# Redesigning a minibinder for an MD-2-related lipid-recognition protein

The target is an MD-2-related lipid-recognition domain-containing protein from rosids.

Target sequence: MSRFFLAISCFLCISTIVRATDIKYCNDNAQYQVKVQGVDISPYPIARGEQVTFSLASNTDNVISKGKLVIEVSYFGWHIHSETHDLCDETNCPVAIGDFSVAHSQVMPGYTPPGPYSLKMKMLDGHKELTCIKFSFDIGFGSSVADM

Starting binder, the first baseline: SEEAAKEFLRNIVRPQARNARGDEELYERVLRTGEALIENPTLENAREFREALLALREHVQRPEMEEERPLAERMLATMLRYLEEVREVLERQ

Structure prediction before any mutation:
């Protein structure tokens, strides 16, 4: 058996599980210059103490040269956390008109309780809201080690 | 971090502690015992937090809690089950 076939088999076996999830816009009537087709969550299921990446398949009507990515987290509908990041750290600025990707990675804290979570992600350029989306995911019971 | 975990707990507990219901001490007990467990993860502190959660679960069965009950029961059941996982980890240490 050739080493080439073994490498192909190992590559297919180590593919991470990705969950594509639908989004909703924060305001369905808004004319957002950035459109988001969906969010990929990788790896899925999300494990406490390990890195997770949220990838937004996006399209823009205007060049993006600066901005902020604001992430607001809710648990059972209660706001629990907010983060603000430089948008150009999460994508390659300047972003030309057309398709682009925004990816945010973080380590899921070991104390993260199981249950339903929702994220609101806003892309801002000053006062201008380039987009605002919402989506949901669950953290399961019995995941690997929680650091208490 | 420890402070992040406490803020998570506060952001869950405080909105539920509605002023007009006369039940603030039950929610303060949940907050106090939960913060103690976060600060010092011991079996005794896990037991104290569990007892506070059970008292709150009994409280939400009262007729005046009818509107809040479905969400509160689901959240409390989830947290109690998670606390059992925490207890098991603590026992192995």
């Amino acid at each position: 058996m050739s080493r080439f076939f073994l490498a192909i088999s190992c590559f297919l076996c180590i593919s991470t599980i990705v969950r594509a999830t639908d989004i909703k816009y924060c305001n369905d009537n808004a004319q957002y210059q950035v459109k988001v087709q969906g969010v990929d969550i990788s790896p899925y299921p999300i494990a406490r103490g390990e890195q997770v990446t949220f990838s937004l398949a996006s399209n823009t009507d205007n060049v993006i040269s600066k901005g902020k990515l604001v992430i607001e987290v809710s648990y059972f509908g209660w706001h629990i956390h907010s983060e603000t990041h430089d948008l150009c750290d999460e994508t390659n600025c300047p972003v030309a008109i057309g398709d682009f990707s925004v990816a945010h990675s973080q380590v899921m804290p070991g104390y993260t309780p199981p249950g339903p979570y929702s994220l609101k992600m806003k892309m801002l350029d000053g006062h201008k809201e380039l987009t605002c989306i919402k989506f949901s995911f669950d953290i399961g019971f019995g995941s690997s080690v929680a650091d208490m | 971090s420890e402070e992040a975990a406490k803020e998570f707990l506060r952001n869950i507990v405080r909105p539920q502690a509605r002023n007009a219901r006369g039940d603030e001490e039950l929610y303060e007990r949940v907050l106090r015992t939960g913060e103690a467990l976060i600060e010092n993860p011991t079996l005794e502190n896990a037991r104290e937090f569990r007892e506070a959660l059970l008292a709150l679960r009994e409280h939400v069965q009262r007729p005046e809690m009818e509107e809040e009950r479905p969400l509160a029961e689901r959240m409390l059941a989830t947290m109690l089950r998670y606390l059992e996982e925490v207890r098991e980890v603590l026992e192995r240490q």

All structures and binding outcomes here are predictions, with no measurements behind them.

## Design 1

Judge the p.Glu85Asn binder: does predicted binding drop? Yes, it drops, so the starting design remains the baseline. On binder helix 4, Glu85 lies against target Phe141 and hydrogen-bonds to the backbone of target Gly142. Asparagine, probably too short, loses that bond and only grazes the ring. A new contact between binder Val86 and target Val145 does not compensate.

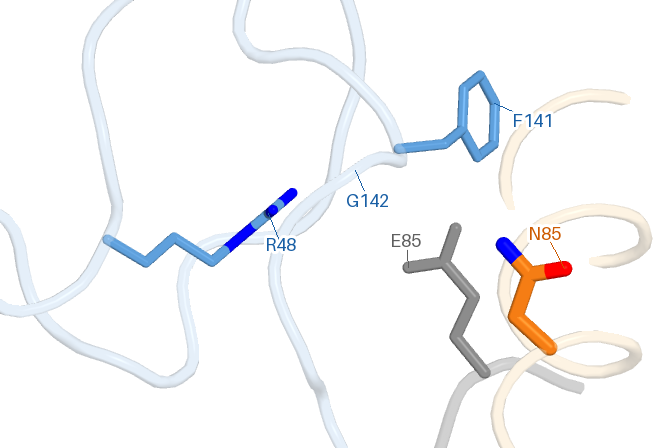
Mutation p.Glu85Asn, with the old side chain gray, the new one orange, and target Arg48, Phe141 and Gly142 blue. Dashes in these pictures mark polar contacts in a single prediction; some don't hold up in repeat predictions, and the text doesn't count them.

## Design 2

Would p.Ala5Tyr/p.Pro41Lys/p.Leu71Val/p.Met79Val bind any differently from the baseline? Yes, far more weakly by prediction, and it is discarded. In the baseline, binder Ala5 meets target Tyr111, binder Leu71 meets target Phe76 and Trp78, and the other two positions contribute little contact. The variant cannot be placed reliably on the target, so crowding at position 5 and lost reach at 71 are only possibilities.

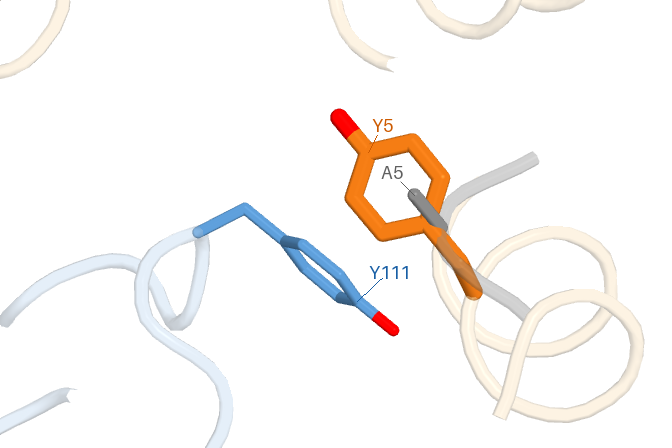
Mutation p.Ala5Tyr beside target Tyr111.

## Design 3

Where does p.Met75Phe land relative to the baseline? Far above it in predicted binding, and it becomes the new baseline. Binder Met75, on helix 4, touches target Phe76 and Trp78. Phenylalanine keeps both and adds target Tyr75. A broad, rigid ring probably fits this aromatic patch better than a flexible methionine, covering more nonpolar surface.

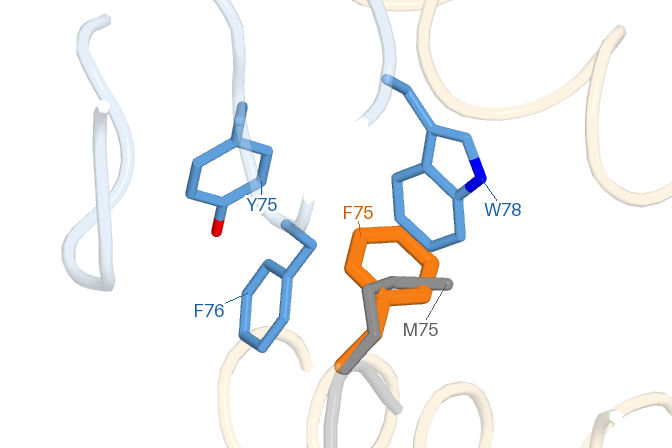
Mutation p.Met75Phe with target Tyr75, Phe76 and Trp78.

## Design 4

How would you characterise the impact of p.Gln16Gly on the bound state? The modelled complex is greatly destabilised, and the baseline stays. Binder Gln16, on helix 1, rests against target Trp78, whereas glycine makes no lasting contact. Binder Glu85 gains a salt bridge to target Arg48, but the lost packing, and perhaps glycine's tendency to loosen helices, seem to matter more in this sequence context.

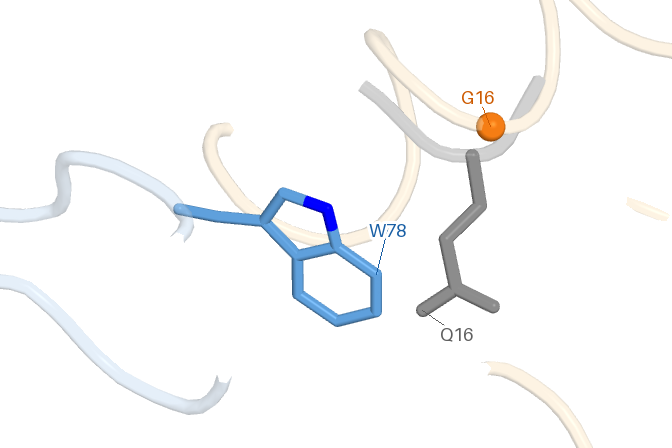
Mutation p.Gln16Gly beside target Trp78.

## Design 5

Judge p.Ala4Leu/p.Phe8Tyr/p.Ile12Leu/p.Phe75Gln: does computed binding fall? Yes, steeply, and none of the mutations is kept. On binder helix 1, Leu4 loses alanine's faint contact with target Tyr111. Binder Tyr8 hydrogen-bonds to target Tyr117 but leaves target Tyr75 and Pro113, while binder Leu12 trades target Trp78 for Ile80 and Pro113. On helix 4, binder Gln75 loses target Tyr75. Putting a polar amide in the aromatic patch is a plausible cost, though it is not tested alone.

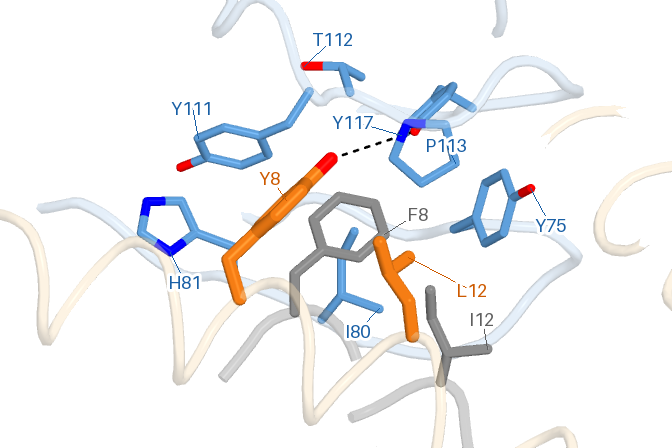
Mutations p.Phe8Tyr/p.Ile12Leu among target Tyr75, Ile80, His81, Tyr111, Pro113 and Tyr117.

## Design 6

Would p.Asn11Asp change how well the binder holds the target? Yes, it is predicted to bind far more weakly, so asparagine stays. Binder Asn11, on helix 1, touches target Ile80 and hydrogen-bonds to its backbone. Aspartate keeps the touch but loses the bond, and binder Phe8 parts from target Tyr117. The likely reason is that an amide can donate a hydrogen bond, which a similarly sized carboxylate cannot.

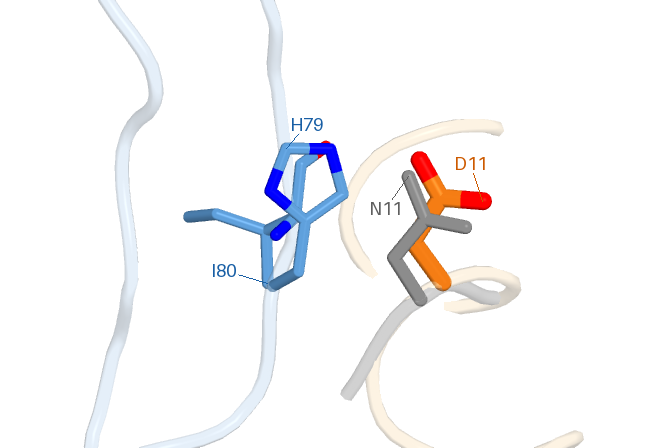
Mutation p.Asn11Asp with target His79 and Ile80.

## Design 7

Where does p.Ala4Glu/p.Lys6Arg/p.Pro15Arg/p.Thr78Ile stand against the baseline? Far below it in the predictions, and it is set aside. Binder positions 4 and 6 still make little or no contact, and binder Arg15 only skims target Trp78, where proline sat snugly. Binder Ile78 keeps threonine's partners, target Phe76, Pro114 and Phe141. Binder Arg74 and Glu85 gain salt bridges to target Asp138 and Arg48, respectively, but binder Asn11 loses target Ile80 altogether. That loss may be costly, though no single mutation can be blamed.

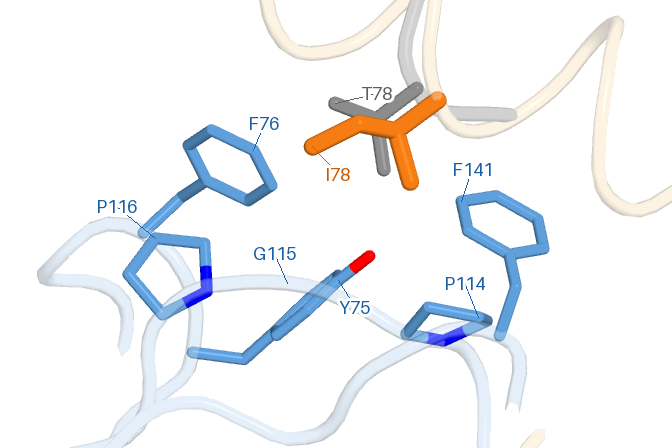
Mutation p.Thr78Ile near target Phe76, Pro114 and Phe141.

## Design 8

What does p.Ala4Trp/p.Pro15Val/p.Met79Glu/p.Arg81Tyr do to the bound state? It is predicted to be strongly destabilised, and the baseline is retained. Binder Trp4 reaches target His81, while binder Val15 and Tyr81 preserve contacts with target Trp78 and Phe141, respectively. Binder Glu79, like methionine, brushes target Tyr75 and Pro113, perhaps an unfavorable place for a charge. Aromatic packing also suffers: binder Phe8 loses target Tyr75 and Tyr117, and binder Ile12 loses target Trp78.

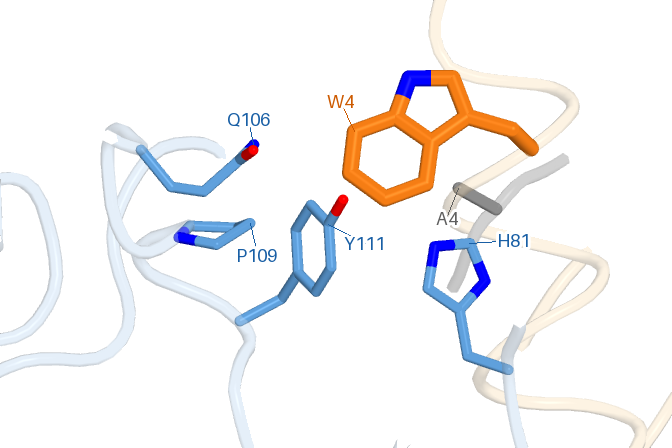
Mutation p.Ala4Trp with target His81, Gln106, Pro109 and Tyr111.

## Design 9

Judge p.Ala4Gly/p.Gln16Gly/p.Thr33Ser/p.Val89Ala: does expected binding drop? No, it holds about steady, and the baseline is unchanged. Binder Gly4 and Ser33 make no lasting contact, binder Gly16 grazes target Trp78, and binder Ala89 grazes target Val145. Binder Phe8 exchanges target Tyr75, Pro113 and Tyr117 for His81, while binder Leu9 picks up target Tyr111 and Pro113. This rearrangement may offset the glycine at 16 that was so costly alone.

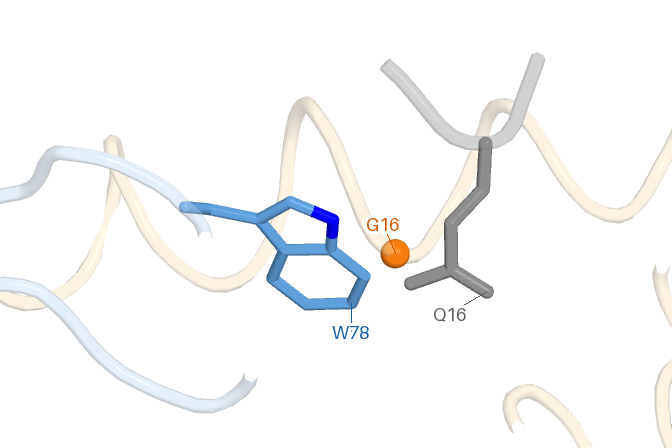
Mutation p.Gln16Gly near target Trp78, with the old binder overlaid on the new pose.

## Design 10

Would p.Ala5Leu/p.Asn11Gln/p.Phe75Leu/p.Tyr82Lys bind differently from the baseline? Yes, its computed binding is far weaker, and it is dropped. No dependable bound arrangement emerges, so only the old contacts can be read. Binder Tyr82, on helix 4, hydrogen-bonds to the backbone of target Tyr111 and covers target Pro113 and Pro114. Replacing it along with three other interface residues probably disturbs too many supports at once.

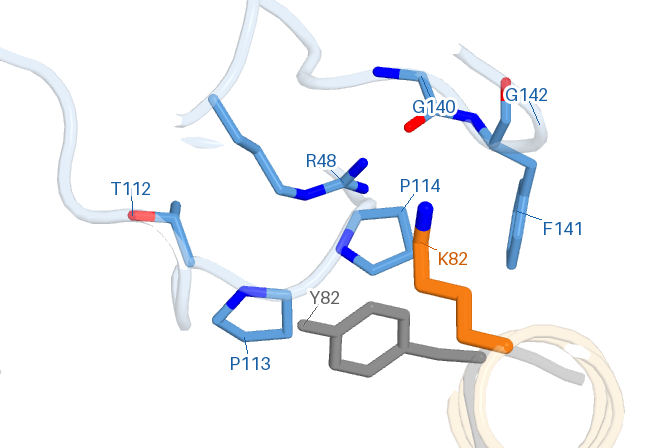
Mutation p.Tyr82Lys near target Pro113, Pro114 and Phe141, with the variant overlaid on the earlier pose.

## Design 11

Where does p.Pro15Ala land relative to the baseline? Above it in predicted binding, so Ala15 joins Phe75 in the new baseline. Both proline and alanine contact target Trp78. Elsewhere, binder Phe8 and Leu9 change partners as in design 9. Proline lacks the backbone hydrogen that helices use for bonding, so alanine may let helix 1 settle more comfortably against the target.

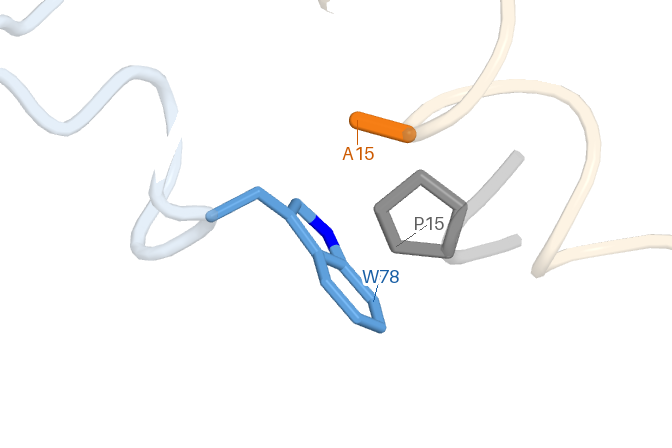
Mutation p.Pro15Ala beside target Trp78.

## Design 12

How does p.Ala15Ile affect the bound state? The modelled complex is destabilised, so alanine stays. Isoleucine still meets target Trp78, and binder Val89 gains target Met148, so the contacts do not explain the decline. A bulkier side chain branched close to the backbone may suit this helical position less well.

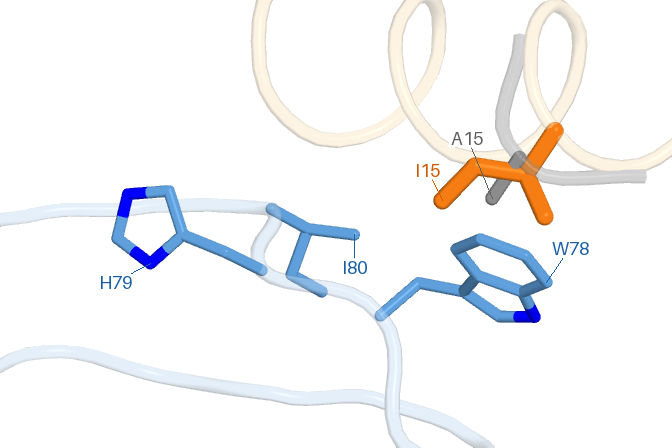
Mutation p.Ala15Ile with target Trp78, His79 and Ile80.

## Design 13

Judge p.Val89Ala: does predicted binding decline? No, it is essentially level, and the baseline keeps valine. Near the end of binder helix 4, either side chain only brushes target Val145, suggesting that valine's extra bulk contributes little here.

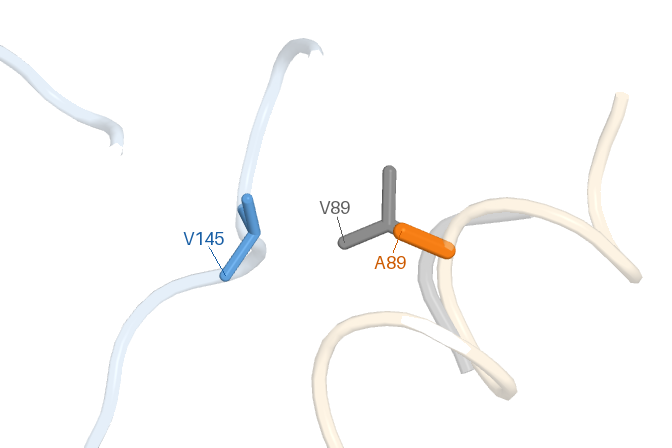
Mutation p.Val89Ala beside target Val145.

## Design 14

Would p.Arg74Glu/p.Met79Leu/p.Arg81Ile/p.Tyr82Phe alter binding? Yes, it is expected to be far weaker, and the baseline stands. Binder Glu74 engages target Phe76 more than arginine did, binder Leu79 loosens contact with target Tyr75, and binder Ile81 retains target Phe141. Binder Phe82 keeps tyrosine's packing but, lacking a hydroxyl, loses the bond to target Tyr111's backbone. That is a plausible cost, although helix 1 contacts also shift and the mutations' effects cannot be separated.

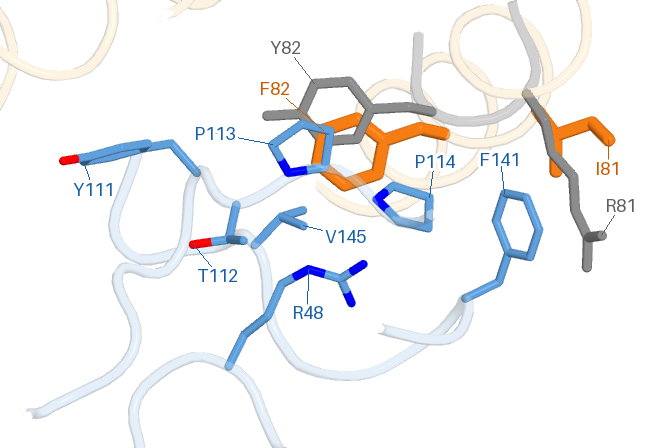
Mutations p.Arg81Ile/p.Tyr82Phe among target Tyr111, Pro113, Pro114, Phe141 and Val145.

## Design 15

Where does p.Gln16Gly/p.Asn19Leu/p.Val30Ile/p.Val89Ala stand against the baseline? Above it in computed binding, and all four mutations are carried forward. On binder helix 1, Leu19 lies against target Trp78, whereas asparagine had no lasting contact. Binder Gln16 has already left that ring in the baseline, so glycine may now cost little. Binder Ile30, on helix 2, stays off the interface, and binder Ala89 skims target Val145 and Met148.

Target Trp78 also gains binder Leu71 and loses binder Arg18, while binder Thr78 regains target Pro114. Better nonpolar cover for the tryptophan could explain the gain, but Leu19 is never tested alone.

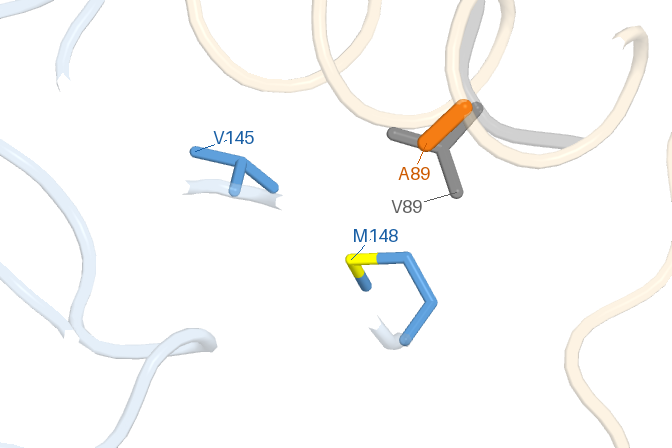
Mutation p.Val89Ala with target Val145 and Met148.

## What this target wants from a binder

Design 15 is the best overall, with predicted binding far better than the start. It carries p.Pro15Ala/p.Gln16Gly/p.Asn19Leu/p.Val30Ile/p.Met75Phe/p.Val89Ala.

Final sequence: SEEAAKEFLRNIVRAGARLARGDEELYERILRTGEALIENPTLENAREFREALLALREHVQRPEMEEERPLAERFLATMLRYLEEVREALERQ

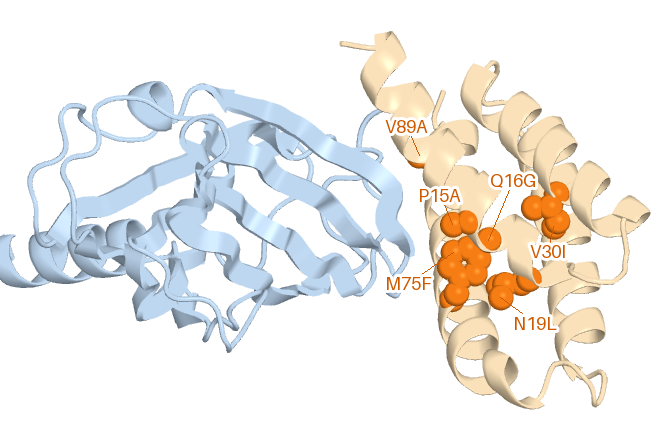
The final complex, with the target pale blue, the binder pale orange and side chains that differ from the start as orange spheres.

The predictions favor a largely nonpolar face on binder helices 1 and 4. The clearest preference is phenylalanine at binder position 75, against target Tyr75, Phe76 and Trp78. Binder Ala15, Leu19 and Leu71 surround that tryptophan, with alanine preferred to proline or isoleucine at 15. Binder Ala5, Phe8, Leu9 and Ile12 together cover target Ile80, His81, Tyr111 and Pro113, while binder Thr78 and Arg81 meet target Phe141.

They also favor polar side chains that bond to the target's backbone: binder Asn11 to target Ile80, binder Glu85 to target Gly142 and, on evidence from combined mutations only, binder Tyr82 to target Tyr111. Binder position 89 tolerates valine or alanine.

The predictions discourage aspartate at binder position 11, asparagine at 85 and, less certainly, giving up the ring at 75. Glycine at 16 is risky, since its effect depends on the surrounding sequence. New salt bridges do not rescue the designs that sacrifice aromatic packing or backbone hydrogen bonds.